# Nanobody mutations against a DUF433 domain-containing protein

The nanobody covers a mixed surface of helices and loops on a DUF433 domain-containing protein from Cyanophyceae. One part is a helical face near the C-terminus, where a tyrosine and leucines sit among glutamates. The other is a polar patch that includes arginine, lysine, serine and threonine.

Target sequence: MSQAVVNIGSLITTSPDLQSGRPIIAGTGTSVRRIVTLYKQGDSADKIVADKPYLTLAQVHAALAYYYANQQIIDQDLEAEATEYERLASQLS

Starting nanobody (VHH) sequence: QVQLVESGGGLVQPGGSLRLSCAASGFTFSDYFMTWVRQAPGKGPEWIAVITPEGLSKRTDSTKGRFTISRDNAKNTLYLQMTSLKPEDTALYYCAKLSPRGPSFFPVYRGPGTQVTVSS

Folding the sequences together gives this model.
């Protein structure tokens, strides 16, 4: 039997029941936002996989490709997250 | 099922140190903001610190820098390192998972807590 070919598009999924519909790496619960945050901090895909060994390089690169295809929406979501973090942090003062 | 189980509390002398742990299961720990809260006898809950999935954290000024929140996403564990403990730090300490719903984060689940008692 031949080995199944992986559909790259299936590596990223969305569902209204998962993380409020945010894109995740299918089967893992790891969101595209988390991968993008690490990547923007300077982490290579290899470092991300080293730190998250339950992920594959294919999955990490799929998340980054998804991000570049959907940059505006995901960047807006990341900005909203950062703003809400600062609001929560201010309550600790 | 989301579960949070704290440990590492106990009786300690003033000036001592403790490291609290919060073991998480039933959700993808590495994707969520986490927080520590304490509740002293006869008082309302007090937020101690918050930490992002990537490790950016903010802590309450009331502890004067003596408490540090951290996380190990590979072990699904949240930590609170406590130093220079004082009797007023005596409280039940618990962790909580924050869940972003729309533009605001809400505490969704907390653990039962671990008791810290600072006394001679």
């Amino acid at each position: 039997m031949s080995q199944a070919v992986v559909n790259i598009g299936s590596l990223i999924t969305t569902s209204p029941d998962l993380q409020s519909g945010r894109p995740i790496i299918a089967g893992t619960g790891t969101s595209v936002r988390r991968i993008v945050t690490l990547y923007k901090q300077g982490d290579s895909a290899d470092k991300i996989v080293a730190d998250k060994p339950y992920l594959t390089l294919a999955q990490v690169h799929a998340a980054l490709a998804y991000y570049y295809a959907n940059q505006q929406i995901i960047d807006q979501d990341l900005e909203a997250e950062a703003t809400e973090y600062e609001r929560l942090a201010s309550q600790l003062s | 099922q989301v579960q949070l189980v704290e440990s590492g509390g106990g009786l300690v002398q003033p000036g001592g140190s403790l490291r609290l742990s919060c073991a998480a299961s039933g959700f993808t720990f590495s994707d969520y903001f986490m927080t520590w809260v304490r509740q002293a006898p006869g008082k309302g809950p007090e937020w101690i610190a918050v930490i992002t999935p990537e490790g950016l954290s903010k802590r309450t000024d009331s502890t004067k820098g003596r408490f540090t929140i951290s996380r190990d996403n590979a072990k699904n564990t949240l930590y609170l390192q406590m130093t220079s403990l004082k009797p007023e730090d005596t409280a039940l300490y618990y962790c909580a998972k924050l869940s972003p719903r729309g533009p605001s984060f809400f505490p969704v689940y907390r653990g039962p807590g671990t008791q810290v008692t600072v006394s001679s």

The structures here are computed and so are the effects on binding, so none of them is a measurement. Residues are numbered sequentially along each chain, without an antibody numbering scheme. Every mutation is in the binder, and each mutant is made from and compared with the current lead, the best design up to that point.

## Lys58→Ala

Lys58→Ala in CDR2 is predicted to boost binding. The lysine lies against target Ala89 and Leu92, and its backbone hydrogen-bonds to target Tyr85. Alanine keeps only the Ala89 contact, while binder Phe33 gains one with target Leu88. A small nonpolar group may suit this hydrophobic stretch of helix better than a long charged one. The mutant becomes the current lead.

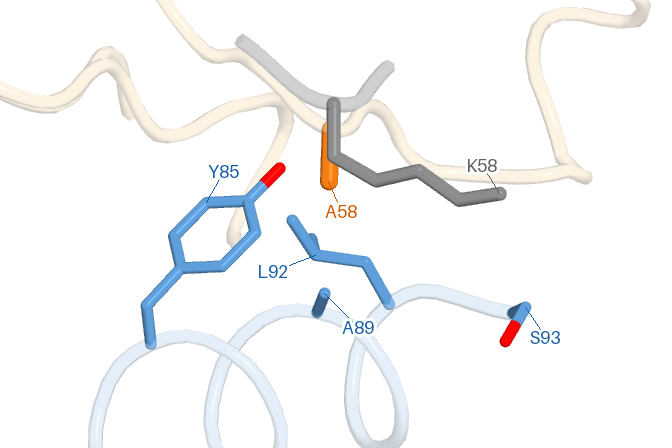
Lys58→Ala, with the old side chain in gray, the new one in orange, and target Tyr85, Ala89, Leu92 and Ser93 in blue. Throughout, dashed lines are the polar contacts of just the one model drawn; the text counts only contacts that most of the models share.

## Glu54→Tyr

With Glu54→Tyr in CDR2, the nanobody is expected to be a much weaker binder. Glutamate forms a salt bridge with target Arg34 and touches target Thr37. The mutant cannot be placed reliably on the target, so lost charge and added bulk are only possible causes. Glu54 stays.

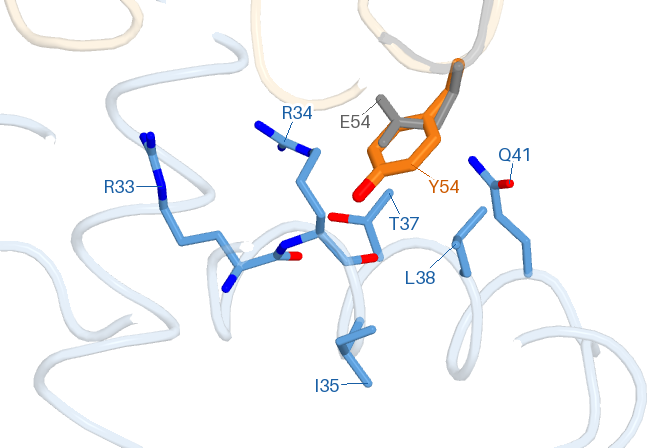
Glu54→Tyr laid onto the earlier design's pose, near target Arg34, Thr37, Leu38 and Gln41.

## Leu56→Tyr

Leu56→Tyr, also in CDR2, is predicted to diminish binding sharply. Leucine rests against target Tyr85, whereas the mutant has no dependable bound arrangement. A larger, rigid ring may be hard to fit beside the target's own tyrosine. The current lead keeps leucine.

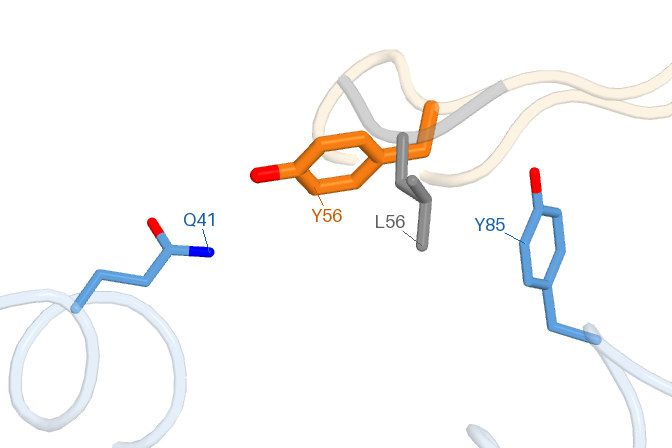
Leu56→Tyr with target Gln41 and Tyr85.

## Pro100→Phe

The CDR3 mutant Pro100→Phe is expected to be a stronger binder. Proline offers only a backbone hydrogen bond to target Ser20. With phenylalanine, the backbone bonds to target Arg22 instead, and the residue lies against target Ala80, Glu81 and Glu84. Binder Val50 and Phe105 also gain contact with target Tyr85, although a few other contacts lapse.

Glutamate has a nonpolar stem beneath its charged tip, so these stems and the alanine plausibly give the ring a surface to cover. Phe100 joins Ala58 in the current lead.

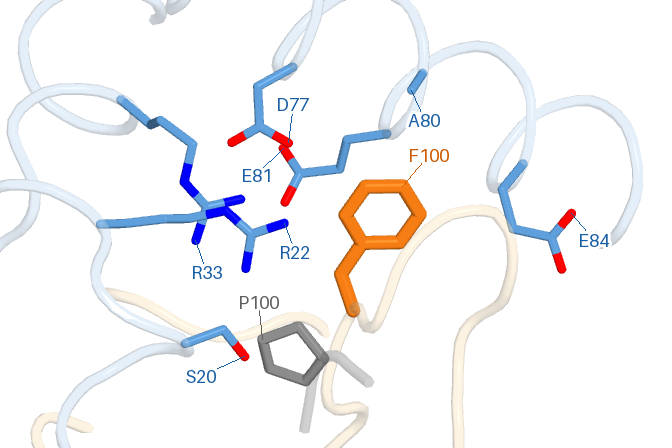
Pro100→Phe among target Ser20, Arg22, Ala80, Glu81 and Glu84.

## Phe33→Met

In CDR1, Phe33→Met is predicted to diminish binding. Phenylalanine spans target Glu81 and Tyr85. Methionine reaches only Tyr85, and binder Val50 loses its contact with that tyrosine. A flexible chain probably covers this site less well than a flat ring, and Phe33 is retained.

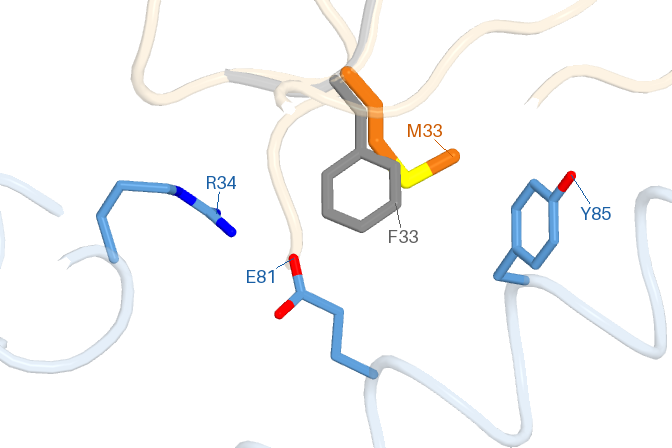
Phe33→Met beside target Arg34, Glu81 and Tyr85.

## Phe105→Tyr

A much weaker binder is expected from Phe105→Tyr in CDR3. Phenylalanine touches target Glu81, Glu84 and Tyr85. Tyrosine keeps both glutamates and adds a backbone hydrogen bond to Glu84, but trades Tyr85 for target Leu88. Binder Val50 also parts from Tyr85. The hydroxyl may displace the ring and loosen the packing around that target residue. The mutation is dropped.

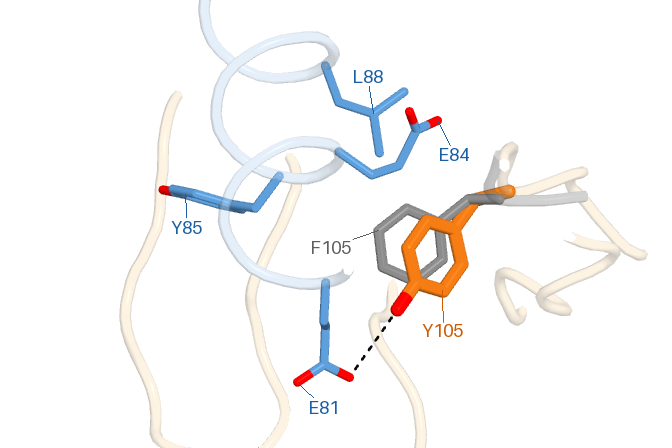
Phe105→Tyr with target Glu81, Glu84, Tyr85 and Leu88.

## Tyr32→Trp

The CDR1 mutation Tyr32→Trp is predicted to diminish binding. Both rings only graze target Gln19, so the contacts do not explain the difference. Tyrosine stays.

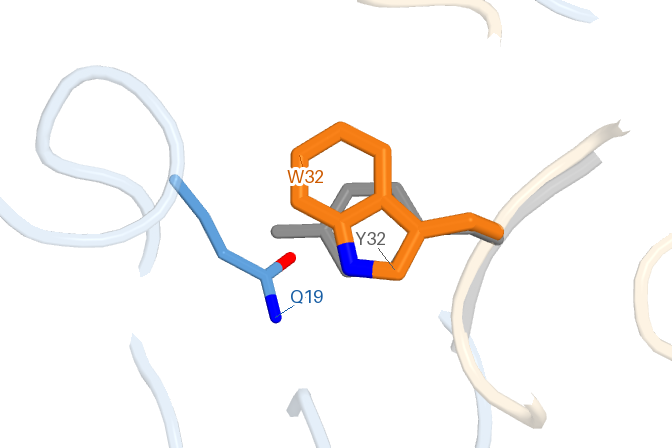
Tyr32→Trp near target Gln19.

## Glu54→Asp

Glu54→Asp shortens a CDR2 side chain by one carbon and is expected to give a far weaker binder. Aspartate preserves the salt bridge to target Arg34 and adds a hydrogen bond to target Gln41, but lacks glutamate's packing against target Thr37 and Leu38. Charge alone therefore seems insufficient. Together with the tyrosine mutant, this suggests that the site prefers an acid with glutamate's reach, which the current lead keeps.

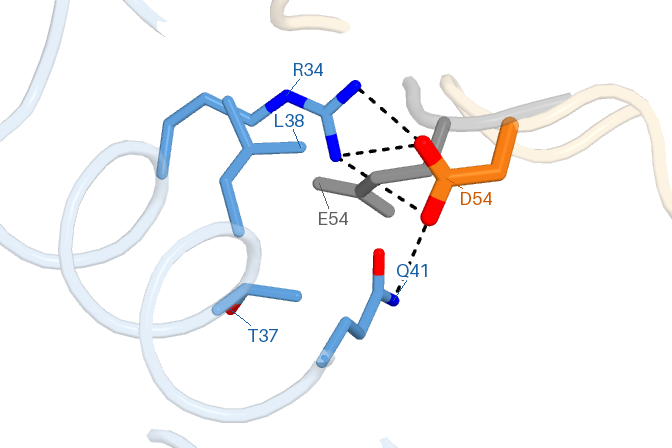
Glu54→Asp among target Arg34, Thr37, Leu38 and Gln41.

## Arg59→Phe

At the end of CDR2, Arg59→Phe is predicted to diminish binding. Either residue only brushes target Leu92 and Ser93, leaving no clear cause in the contacts. A charged side chain may simply suit this peripheral position better than a hydrophobic ring. Arg59 remains.

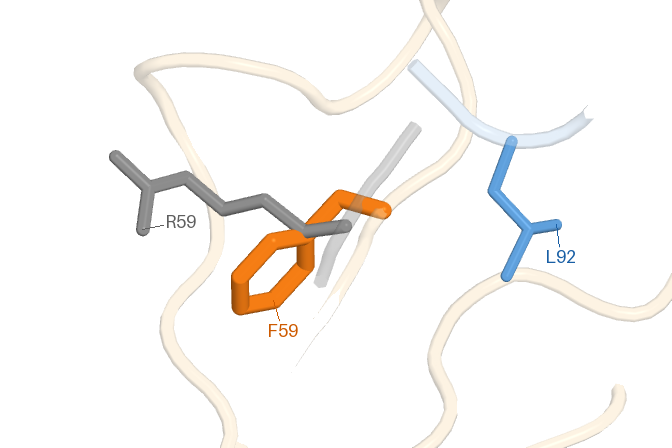
Arg59→Phe near target Leu92.

## Phe100→His

The Phe100→His mutant is expected to be a much weaker binder. In CDR3, phenylalanine covers target Ala80, Glu81 and Glu84, while the histidine version has no trustworthy placement on the target. Its smaller, more polar ring may be a poor substitute for a broad hydrophobic face. Phe100 is kept.

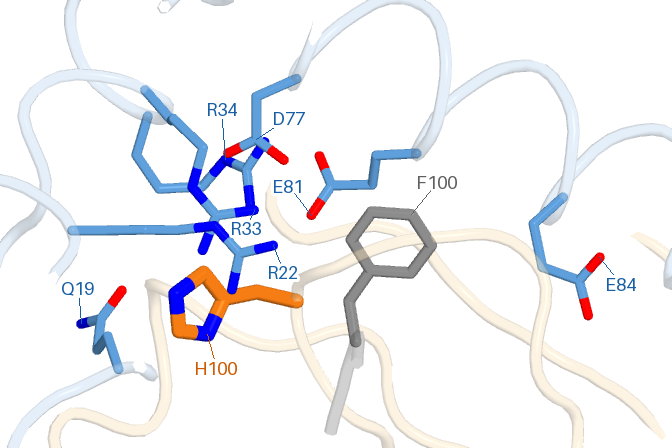
Phe100→His laid onto the earlier design's pose, with target Arg22, Arg33, Glu81 and Glu84.

## Thr28→Leu

Thr28→Leu in CDR1 is predicted to diminish binding. Threonine touches target Gly29, and leucine touches both that residue and target Thr30. The wider contact brings no benefit, perhaps because a small polar side chain better matches this polar loop. The current lead is unchanged.

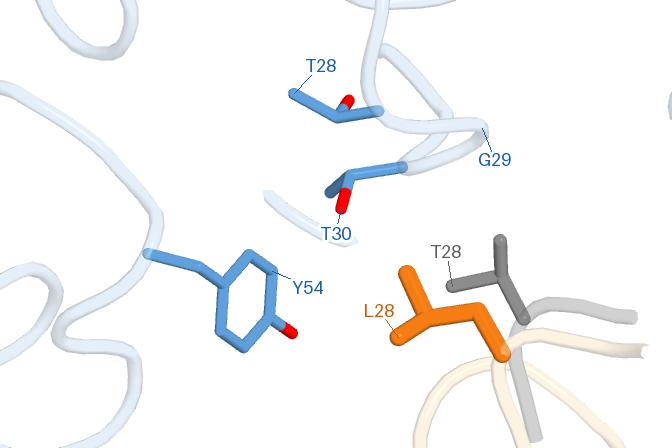
Binder Thr28→Leu beside the target's Thr28, Gly29, Thr30 and Tyr54.

## Phe105→Lys

Placing a charge in CDR3 with Phe105→Lys is predicted to diminish binding greatly. The ring's contacts with target Glu81, Glu84 and Tyr85 disappear, and lysine merely skims target Ser20 as the nanobody shifts position. Binder Asp31 gains salt bridges to target Arg33 and Arg34, but CDR1 loses hydrogen bonds to target Gln19 and Lys52.

Lysine might look like a natural partner for the glutamates, yet this mutant and the tyrosine one both suggest a preference for a nonpolar ring. Phe105 stays.

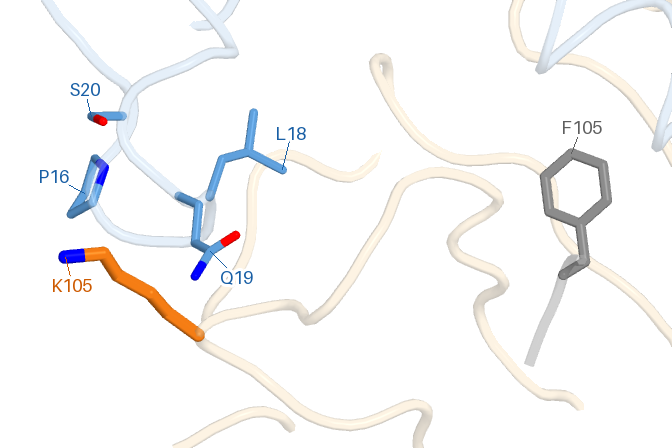
Phe105→Lys with the old binder laid onto the new pose, near target Pro16, Leu18, Gln19 and Ser20.

## Tyr32→Ala

Tyr32→Ala is expected to make the nanobody a weaker binder. Tyrosine's glancing contact with target Gln19 goes, and alanine finds no consistent partner. Nearby, binder Asp31 stops packing against target Ser31, while binder Thr28 gains a hydrogen bond to the backbone of target Gly29. Since larger and smaller replacements both fall short, tyrosine may help shape CDR1, and it is retained.

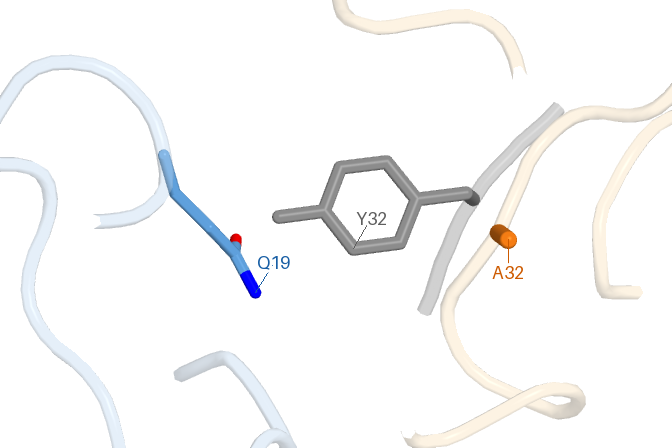
Tyr32→Ala near target Gln19.

## Thr52→Arg

The CDR2 mutation Thr52→Arg is predicted to boost binding. Both residues lie against target Tyr85. Binder Glu54 loses its salt bridge to target Arg34 and its contact with target Thr37, and binder Leu56 leaves Tyr85, so the contact changes do not account for the gain. One possibility is that arginine's long chain and flat cationic tip interact more favorably with the aromatic ring. The current lead now carries Arg52, Ala58 and Phe100.

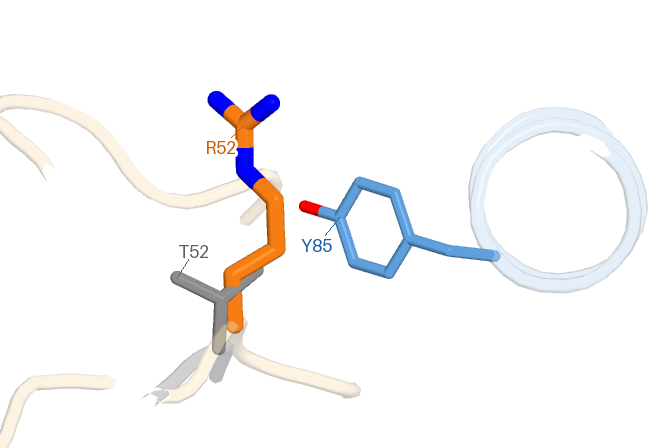
Thr52→Arg beside target Tyr85.

## Phe100→Ile

With Phe100→Ile in CDR3, a far weaker binder is expected. Isoleucine loses the packing against target Ala80, Glu81 and Glu84, and the backbone hydrogen bond moves from target Arg22 to Ser20, the partner it has with proline. CDR1 contacts also rearrange. Hydrophobicity alone appears inadequate without the reach and flat shape of phenylalanine, which stays.

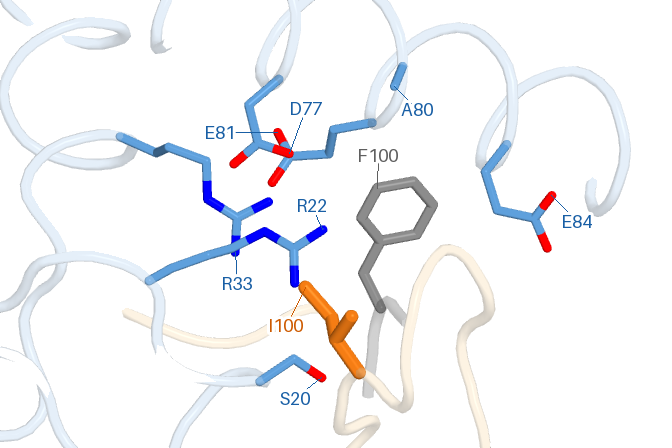
Phe100→Ile among target Ser20, Arg22, Ala80, Glu81 and Glu84.

## Phe33→Tyr

Phe33→Tyr adds a hydroxyl in CDR1 and is predicted to diminish binding severely. The ring still meets target Glu81 and Tyr85, but binder Asp31 no longer packs against target Thr30 and Ser31. These modest changes hardly explain so large an effect, though burying a hydroxyl without a hydrogen-bond partner could contribute. The mutation is not carried forward.

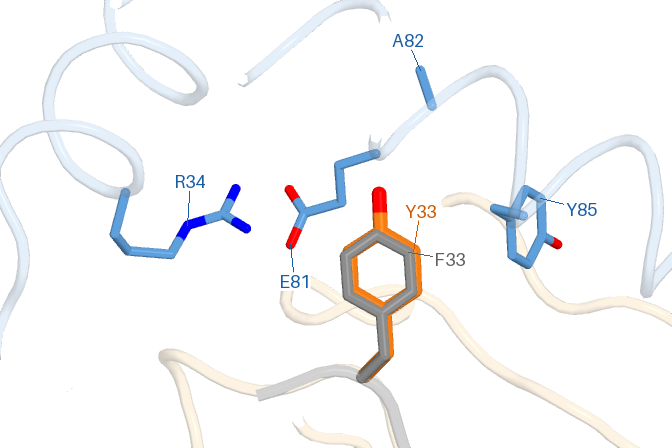
Phe33→Tyr with target Arg34, Glu81, Ala82 and Tyr85.

## Arg52→Val

The CDR2 mutant Arg52→Val is expected to be a much weaker binder. Valine touches target Tyr85 just as arginine does, so the contact itself does not distinguish them. Valine and the original threonine are both short, branched and uncharged, which suggests that arginine's length or charge matters here. Arg52 remains.

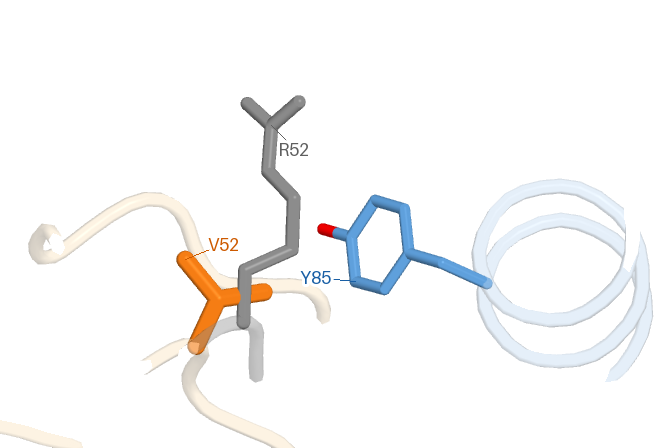
Arg52→Val beside target Tyr85.

## Pro53→Leu

Pro53→Leu is predicted to diminish binding substantially. Either residue rests against target Arg34. Elsewhere, binder Leu56 gains contact with target Gln41, while binder Asp31 and Phe105 lose packing against target Ser31 and Leu88, respectively. Proline restricts the backbone and may hold the CDR2 turn in a shape that suits the neighboring loops. It stays in the current lead.

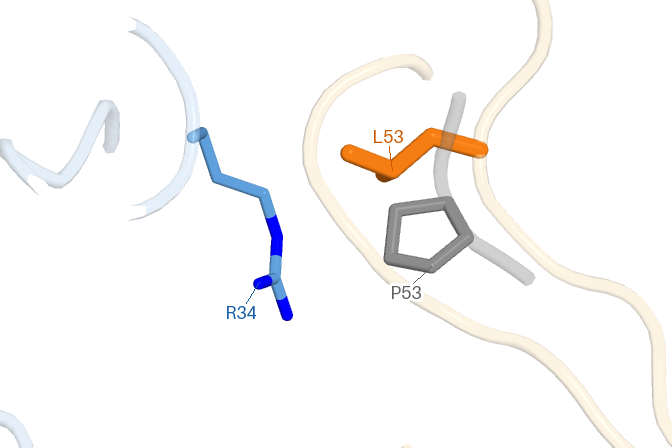
Pro53→Leu next to target Arg34.

## Phe100→Asn

Phe100→Asn in CDR3 is expected to yield a far weaker binder. The backbone hydrogen bond switches from target Arg22 to Arg33, and the packing against target Ala80, Glu81 and Glu84 is lost. Polar contacts appear elsewhere, including a salt bridge from binder Glu54 to target Arg34, but apparently cannot make up for the missing ring. Phe100 is kept.

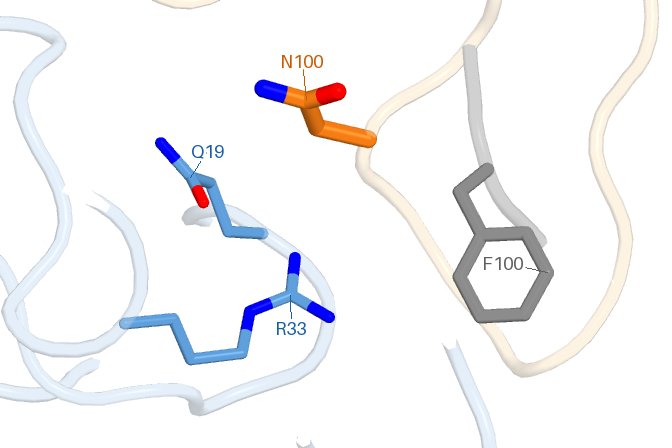
Phe100→Asn with the old binder laid onto the new pose, near target Gln19 and Arg33.

## Thr52→Arg + Lys58→Ala + Pro100→Phe

The best design of the series combines Thr52→Arg + Lys58→Ala + Pro100→Phe. It is expected to be a much stronger binder than the starting nanobody, and its interface is modeled with confidence.

Final sequence: QVQLVESGGGLVQPGGSLRLSCAASGFTFSDYFMTWVRQAPGKGPEWIAVIRPEGLSARTDSTKGRFTISRDNAKNTLYLQMTSLKPEDTALYYCAKLSFRGPSFFPVYRGPGTQVTVSS

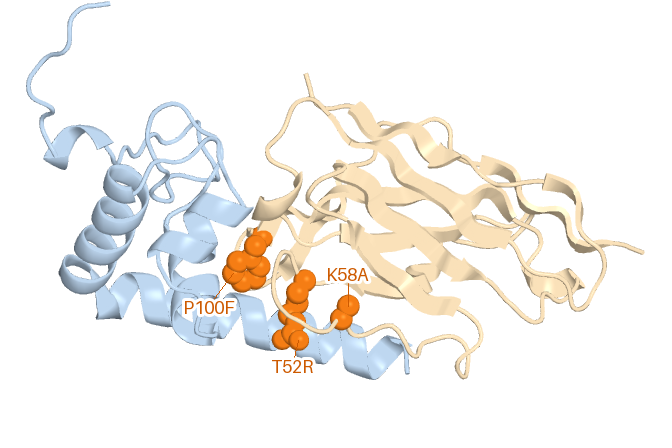
The whole final complex, with the target in pale blue, the binder in pale orange, and the changed side chains Arg52, Ala58 and Phe100 as orange spheres.

## What the target wants from a binder

The predictions favor close packing along the target helix from Ala80 to Leu92, centered on Tyr85. Phenylalanines at binder positions 33 and 105 meet that tyrosine and nearby glutamates, and another at 100 covers target Ala80, Glu81 and Glu84. In CDR2, arginine is preferred to short branched residues at 52, beside target Tyr85, and alanine is preferred to lysine at 58.

On the polar patch, the predictions favor threonine at binder position 28, proline at 53 and glutamate at 54. In the final model, binder Glu54 pairs with target Lys52, and binder Arg59 with target Glu86. Binder Ser30 and Asp31 supply hydrogen bonds and Val50 adds packing on the helix, although no mutant tests these three.

The changes predicted to cost most are adding a hydroxyl at binder position 33 or 105, placing lysine at 105, and using a smaller polar or aliphatic residue at 100. Valine at 52, leucine at 53, aspartate or tyrosine at 54, and tyrosine at 56 are also strongly disfavored, and Tyr32 is best kept despite its faint contact. Overall, the models favor side chains that fit the shape of this surface, with nonpolar rings even where the target is acidic.